# Mutations in a minibinder against an AcrR-family regulator

The target is an AcrR-family DNA-binding transcriptional regulator from Bacteroidota, or possibly one domain of it. Its site is mostly helical, combining aromatic and aliphatic side chains with several acidic residues and lysines.

Target sequence: MENKKTRDEILSAYMNHLLEKGLRPASVYAFARDLEMEEAGFYKHFGSFEALEKAVFKAFFDQSMQLLAQNKEYHDFDAKNKVIAFYYTFFEVLKANRSYVLLALNDKKDKLKVLASLSELKKAFSEYIAGLEIETPKLPHDKIEKVKERSLRESAWAQLLFTLRFWIEDTSADFEKTDVFIEKSVNTAFALLDATTLNSVFDLGKFLYHEKIMSN

Starting binder, 66 residues: LTVPELFLAVARRSAAGLDDDDDDSHLSKTHQLLREGVRLFVRQFRERARAAGEPPQLAPAELIAQ

Folding the sequences together gives this model.
Amino acid sequence: MENKKTRDEILSAYMNHLLEKGLRPASVYAFARDLEMEEAGFYKHFGSFEALEKAVFKAFFDQSMQLLAQNKEYHDFDAKNKVIAFYYTFFEVLKANRSYVLLALNDKKDKLKVLASLSELKKAFSEYIAGLEIETPKLPHDKIEKVKERSLRESAWAQLLFTLRFWIEDTSADFEKTDVFIEKSVNTAFALLDATTLNSVFDLGKFLYHEKIMSN
Amino acid sequence: LTVPELFLAVARRSAAGLDDDDDDSHLSKTHQLLREGVRLFVRQFRERARAAGEPPQLAPAELIAQ
């Protein structure tokens, strides 16, 4: 029980345990013993199995980004095609791990526990979206601009969540329906960010605001 | 086609405004090329890692098989 394990070895061993047993390890002590490591060695990397499960989904994101970063042509894509390339890569990583993802998420009947398991993925994906510096029309007030920026990140996260749900339920050969869903949903999201579309939505909002004020 | 060739084709088609096709049930040609490029580089990455004797990334079946 004195063998050291890397963070990634611990993650992989947990994934294997879940796939083989269908359940979490009985305790951190039992899990560490089965790995021939000290229990303290687990806590150097993770404070709980919940923390480890969050880290697995973050690791799927990190693997996807590492794969994309190796390709020079990806860095020259526009933001829309970068996002689509990310989605295709991320779901290729998930596809290779589908049985784990289904066990990790379908065993949780509480939707709040599902969302908690995805919280590290959410943080990483939100930072990725922010770093793309997607062009949008600048709005006239700092508070409104901050709401727009937060809404962009939350909408992008909601889209990833909905795509994940769609993929989980997808029974098409090689998940081809998910690929089409990704294209259509990302194209639509970027079309809605177009300056002409946003200006029209803003103009409608101004009209309705004035009508409400004038009516009162 | 190679991954660079597929991705260059995506970039050229996107610059020409060819990202949106009329067929709602199938990928546009641009995004077919992008999907094929992604699948190819993921496969090539895993193939290189296995040939180099590196542990597979976060795929339990690959770790079990060693």
């Amino acid at each position: 029980m004195e063998n050291k394990k890397t963070r990634d070895e611990i993650l992989s061993a947990y994934m294997n345990h879940l796939l083989e047993k269908g359940l979490r390890p009985a305790s951190v002590y039992a899990f560490a013993r089965d790995l021939e490591m000290e229990e303290a060695g687990f806590y150097k990397h993770f404070g709980s199995f919940e923390a480890l499960e969050k880290a697995v989904f973050k690791a799927f994101f990190d693997q996807s980004m590492q794969l994309l970063a190796q390709n020079k042509e990806y860095h020259d894509f526009d933001a829309k095609n970068k996002v689509i390339a990310f989605y295709y890569t991320f779901f290729e990583v998930l596809k290779a791990n589908r049985s784990y993802v289904l066990l990790a998420l379908n065993d949780k009947k509480d939707k709040l526990k599902v969302l908690a398991s995805l919280s590290e993925l959410k943080k990483a994906f939100s930072e990725y979206i922010a770093g793309l510096e997607i062009e949008t029309p600048k709005l006239p007030h700092d508070k409104i601009e901050k709401v727009k920026e937060r809404s962009l990140r939350e909408s992008a996260w909601a889209q990833l969540l909905f795509t994940l749900r769609f993929w989980i339920e997808d029974t098409s050969a090689d998940f081809e329906k998910t690929d089409v869903f990704i294209e259509k949903s990302v194209n639509t999201a970027f079309a809605l960010l177009d300056a002409t579309t946003l200006n029209s939505v803003f103009d409608l909002g101004k009209f309705l605001y004035h009508e409400k004020i004038m009516s009162n | 086609l190679t991954v660079p060739e597929l991705f260059l084709a995506v970039a050229r088609r996107s610059a020409a405004g060819l990202d949106d096709d009329d067929d709602d049930s199938h990928l546009s040609k641009t995004h077919q090329l992008l999907r094929e490029g992604v699948r190819l580089f993921v496969r090539q990455f895993r193939e290189r890692a296995r040939a180099a004797g590196e542990p597979p990334q976060l795929a339990p079946a690959e770790l079990i098989a060693q």

The binder's first helix lies against target F77, and its second runs across target I84, Y88 and T89. All structures and outcomes here come from computational prediction, not laboratory measurement. Each mutant is made from, and compared with, the best design so far, called the parent.

## 1. D24E, V38F, F41T

Together, D24E, V38F and F41T amount to a predicted loss for binding. E24 lacks the aspartate's salt bridge to target K184, while T41 still touches target L67. F38 leaves target Y88 for L68, Y74, F77 and A85, and the pose shifts, possibly to accommodate the ring.

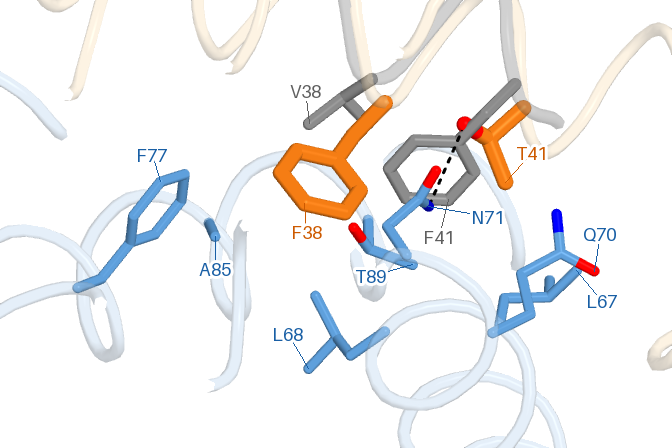
V38F and F41T, with old side chains gray, new ones orange, and target L67, L68, Q70, N71, F77, A85 and T89 blue. In every panel, a dashed line is a polar contact in that particular model; the text follows the consensus of the predictions, so the two can differ.

## 2. V3L

The binder bearing V3L is predicted to hold the target far less well than the parent. V3, in the first helix, only grazes target N71, and the mutant cannot be placed reliably. So slight a contact does not explain the loss.

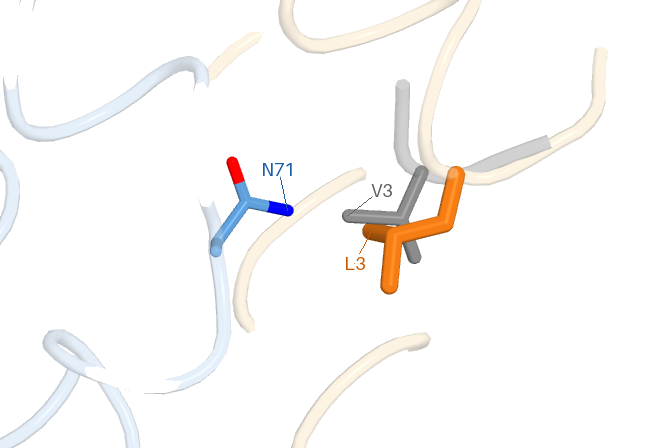
V3L beside target N71.

## 3. H31Q, L63I

Given H31Q and L63I, predicted binding drops. In the second helix, Q31 stays against target I84 and E183 but loses the histidine's hydrogen bonds to N81 and E183. In the binder's tail, residue 63 leaves target S12. Either mutation could be responsible.

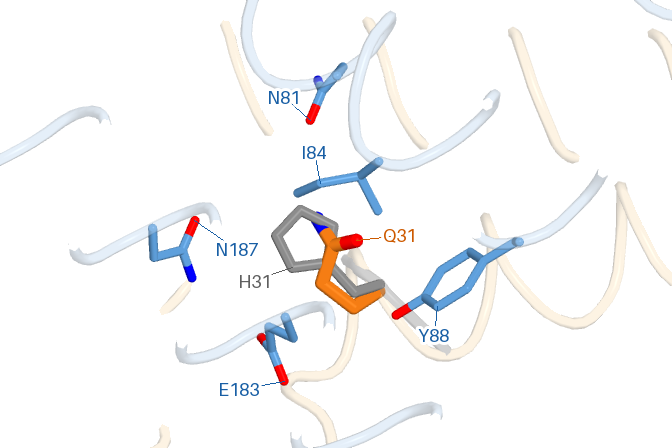
H31Q among target N81, I84, Y88, E183 and N187.

## 4. F7R, S28A, R35M

With F7R, S28A and R35M, modelled binding weakens sharply, and no reliable pose emerges. The mutations remove a ring lying on target F77, a hydroxyl that hydrogen-bonds to target E183, and a salt bridge to target D179. Their separate costs are unknown.

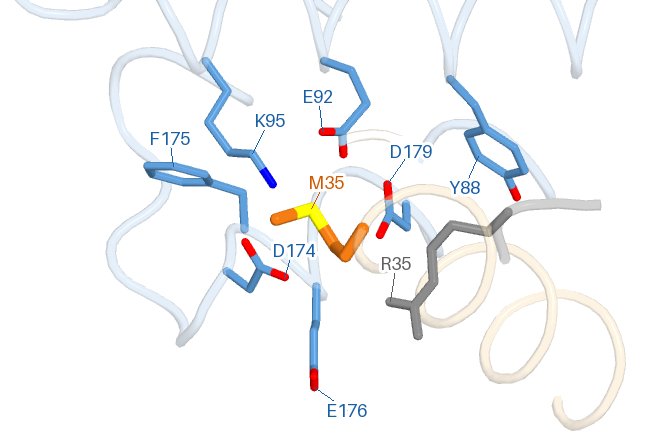
R35M laid onto the parent's pose, near target Y88, E92, D174 and D179.

## 5. D20N

With D20N, computed binding comes out stronger than for the parent. Both side chains at this loop position hydrogen-bond to target N187. The amide may help by keeping that bond while removing a charge from an aspartate-rich loop. D20N is carried forward.

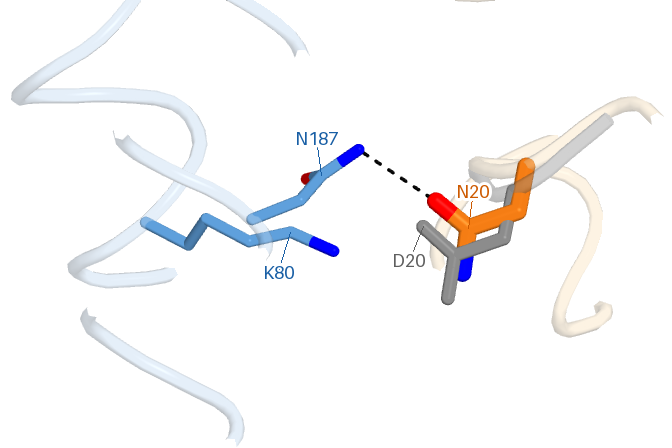
D20N with target K80 and N187.

## 6. H31F, R39I

The expected effect of H31F and R39I is weaker binding. F31 touches target Y88, but its ring cannot make the histidine's hydrogen bonds. I39, also in the second helix, gives up salt bridges to target E92, D174 and D179. A hydrocarbon probably suits that acidic cluster poorly, though neither mutation is tested alone.

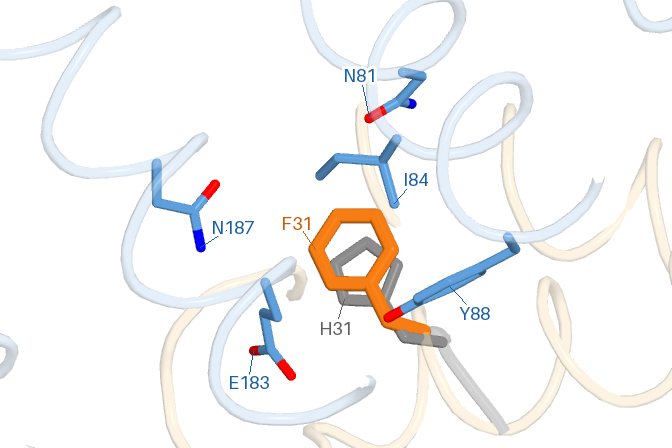
H31F among target N81, I84, Y88, E183 and N187.

## 7. L8D, D24P, R46Y

L8D, D24P and R46Y register as a predicted gain for binding. In the second helix, Y46 hydrogen-bonds to target Q63, whereas arginine reached the backbone of target E92. P24 makes little contact, but nearby loop residues gain hydrogen bonds to target K184 and N187. These bonds may outweigh placing D8 near the like charge of target E73. All three mutations are kept.

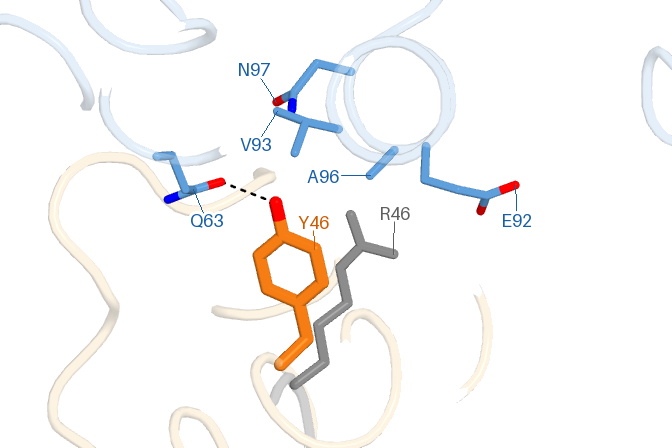
R46Y with target Q63, E92, V93, A96 and N97.

## 8. V38S, Q57K

The mutant carrying V38S and Q57K is predicted to bind far more weakly than the parent. S38 adds a hydrogen bond to target T89, and K57, in the tail, adds a salt bridge to target D8. Neither compensates, perhaps because the surface at target Y88 and T89 prefers nonpolar valine.

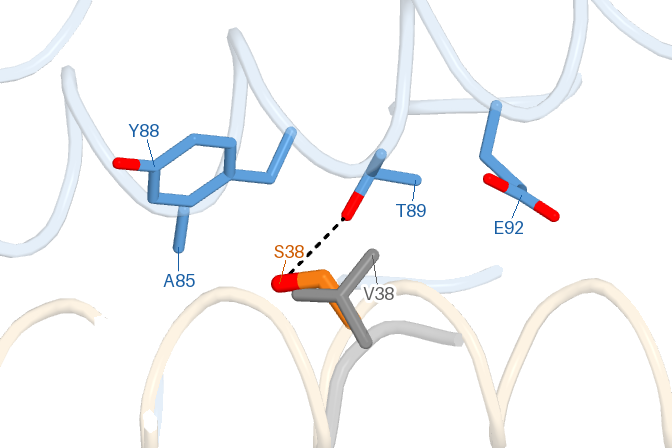
V38S against target A85, Y88, T89 and E92.

## 9. V38M, Q57K

Given V38M and Q57K, modelled binding falls steeply. M38 meets target A85 instead of Y88 and T89, suggesting that a longer side chain fits poorly. However, K57, still beside target D8, is shared with the previous mutant and could contribute to both losses.

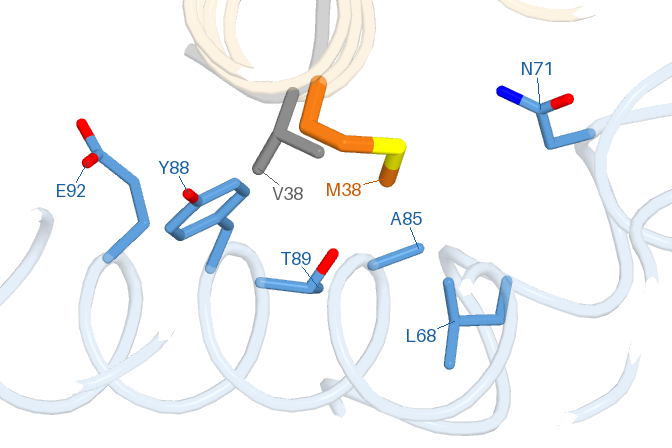
V38M near target A85, Y88 and T89.

## 10. L6R, Y46E

With L6R and Y46E, predicted binding weakens. Binder position 6 has no stable contact before or after. E46 loses the hydrogen bond to target Q63, and binder L58 leaves target A59 and F60, making Y46E the likelier cause.

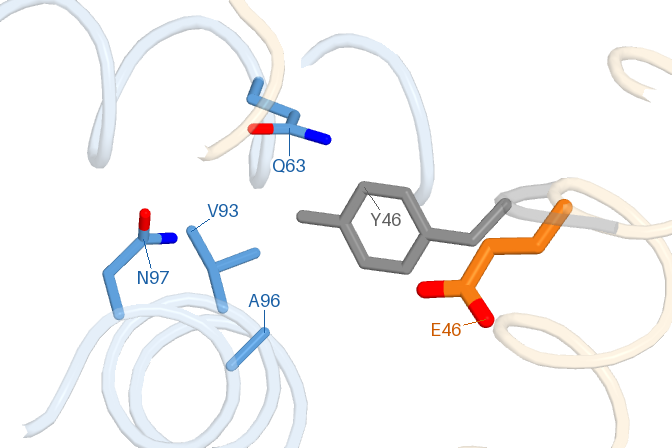
Y46E with target Q63, V93, A96 and N97.

## 11. F41M, A59P

With F41M and A59P, binding is computed to be stronger than the parent's. In the second helix, M41 retains target L67 and T89 and exchanges N71 for L68, plausibly a better match for a flexible nonpolar chain. In the tail, the backbone of P59 gains a hydrogen bond to target Q63. Both mutations enter the parent.

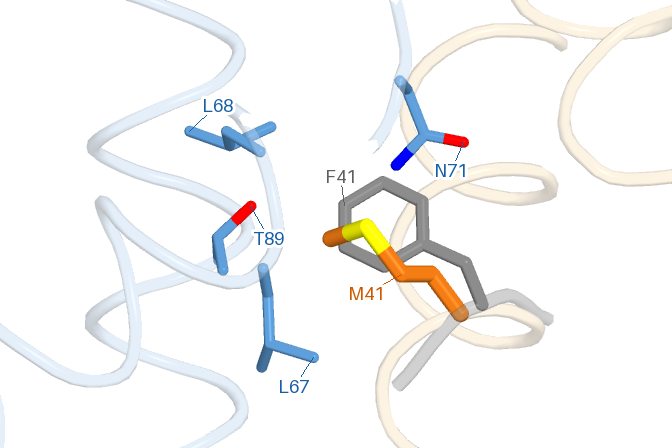
F41M against target L67, L68, N71 and T89.

## 12. H26R

H26R is expected to make binding neither stronger nor weaker. This loop residue hydrogen-bonds to target K184 through the backbone in both designs, which probably explains the tolerance. The parent keeps H26.

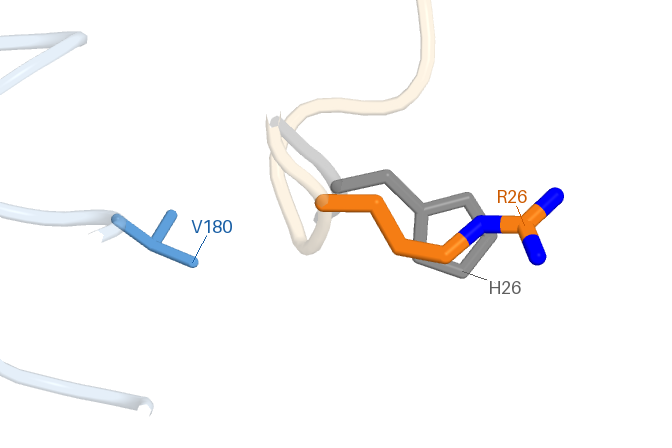
H26R beside target V180.

## 13. M41V

M41V reads as neutral for predicted binding. The shorter valine loses target L68 and T89 but still reaches L67, so that nonpolar contact may suffice. This also cautions against crediting the earlier gain to methionine's reach. M41 stays.

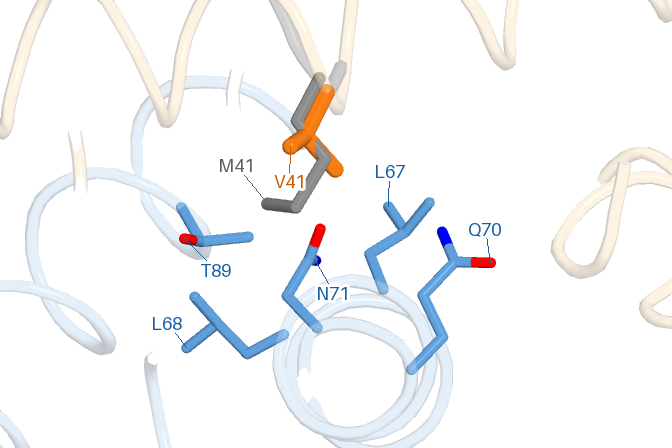
M41V with target L67, L68, Q70, N71 and T89.

## 14. V10W

The binder with V10W is modelled as holding the target less well than the parent. In the first helix, tryptophan keeps target F77 and extends to N81 and I84. Meanwhile, binder F7 loses target Y74 and binder D19 no longer rests against target K80, suggesting that the bulky ring displaces its neighbours.

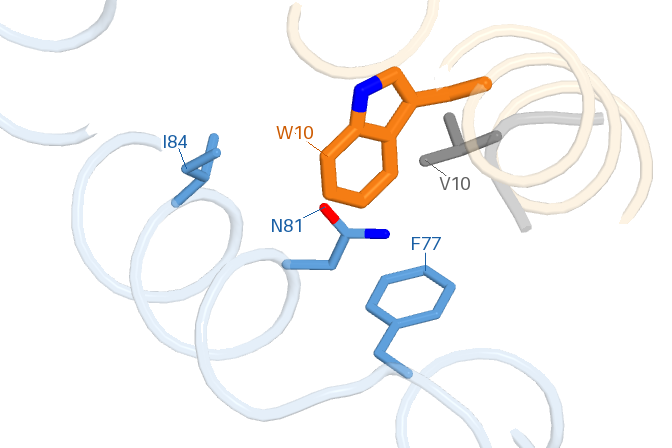
V10W against target F77, N81 and I84.

## 15. D19G, L34F

Given D19G and L34F, computed binding drops sharply. Glycine removes the loop's salt bridge to target K80 and hydrogen bond to N81. F34, in the second helix, keeps the leucine's partners and adds target N81. Lost loop anchoring, crowding by the ring, or both may be responsible.

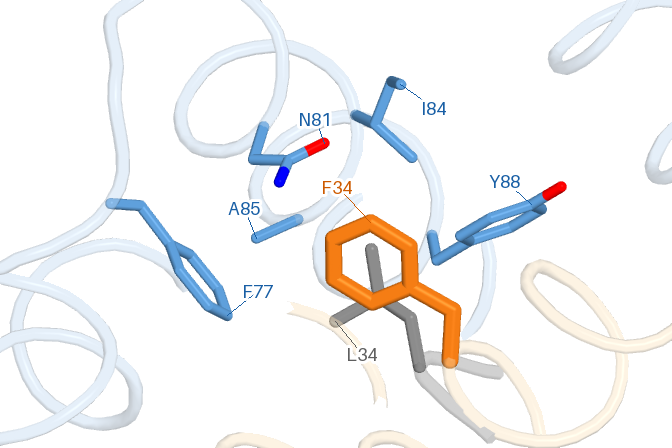
L34F among target F77, N81, I84, A85 and Y88.

## 16. F7D

With F7D, predicted binding weakens greatly. F7 nestles among target L68, N71, E73, Y74 and F77, whereas aspartate makes no lasting contact. Binder V10 and A11 also lose target F77. The ring appears to anchor the first helix, a role ill suited to a small acid near target E73.

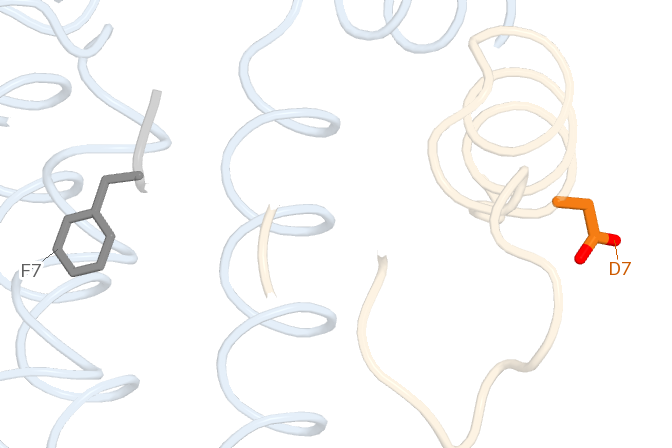
F7D, with the parent laid onto the mutant's pose and no target residue close enough to draw.

## 17. D8S, H31M

With D8S and H31M, modelled binding comes out about equal to the parent's. Binder residue 8 only brushes target E73 either way. M31 loses the hydrogen bonds to target N81 and E183 but stays against I84 and E183, suggesting that those bonds are dispensable given suitable packing. Neither mutation is kept.

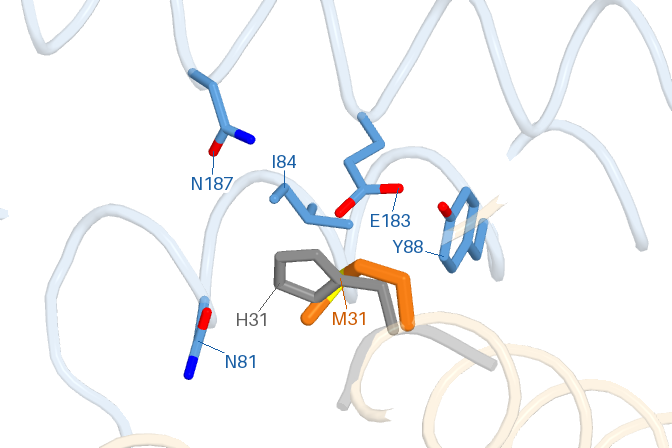
H31M among target N81, I84, Y88, E183 and N187.

## 18. S25G, I64A

The expected effect of S25G and I64A is essentially unchanged binding. Binder loop residue 25 remains at the fringe of target V180. A64 keeps target L67 but loses Q66 and Q70, so those tail contacts seem to contribute little. The parent stands.

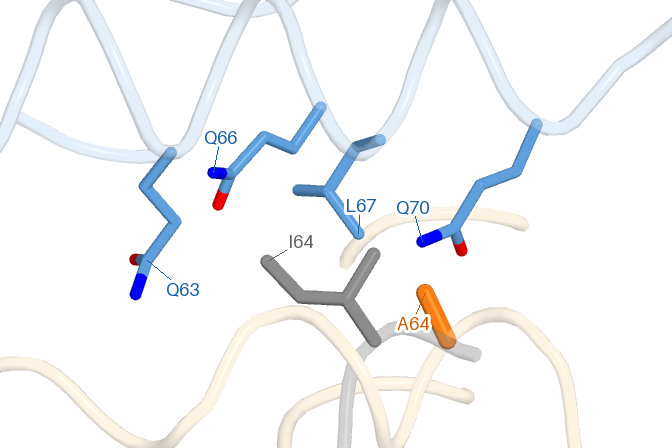
I64A with target Q63, Q66, L67 and Q70.

## The best design and what the target favors

The best design is mutant 11, which carries L8D, D20N, D24P, F41M, R46Y and A59P. Its interface is modelled with confidence, and its predicted binding is far better than that of the starting binder.

Final sequence: LTVPELFDAVARRSAAGLDNDDDPSHLSKTHQLLREGVRLMVRQFYERARAAGEPPQLPPAELIAQ

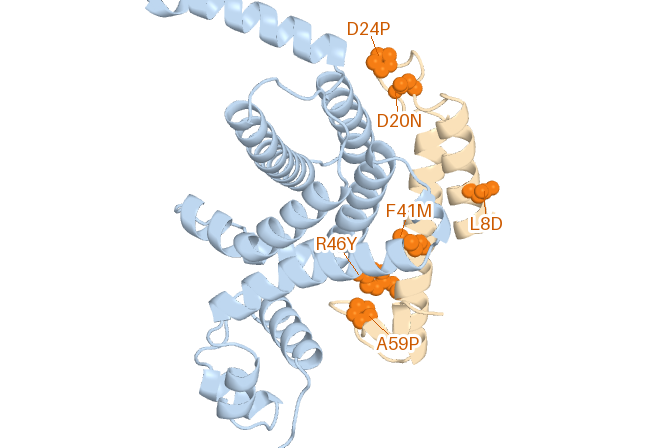
The final complex, with the target pale blue, the binder pale orange, and side chains that differ from the start as orange spheres.

The predictions favor a nonpolar core: an aromatic ring at binder position 7 against target Y74 and F77, compact valines at 10 and 38, leucine at 34 against target I84 and Y88, and methionine or valine at 41 against target L67. Around it, they favor binder arginines at 35 and 39 facing the acidic cluster, D19 paired with target K80, a neutral amide at 20 for target N187, S28 bonded to target E183, and Y46 and P59 near target Q63. Single mutations support the preferences at 7, 10, 20 and 41, while the rest are inferred from combined mutations and contacts.

Binder positions 25, 26 and 64 tolerate the changes tried, and 31 accepts histidine or methionine. The predictions argue against leucine at 3, charge at 7 and tryptophan at 10. Less directly, they disfavor larger or polar residues at 38, an acid at 46, and removing the salt bridges at 19, 35 and 39.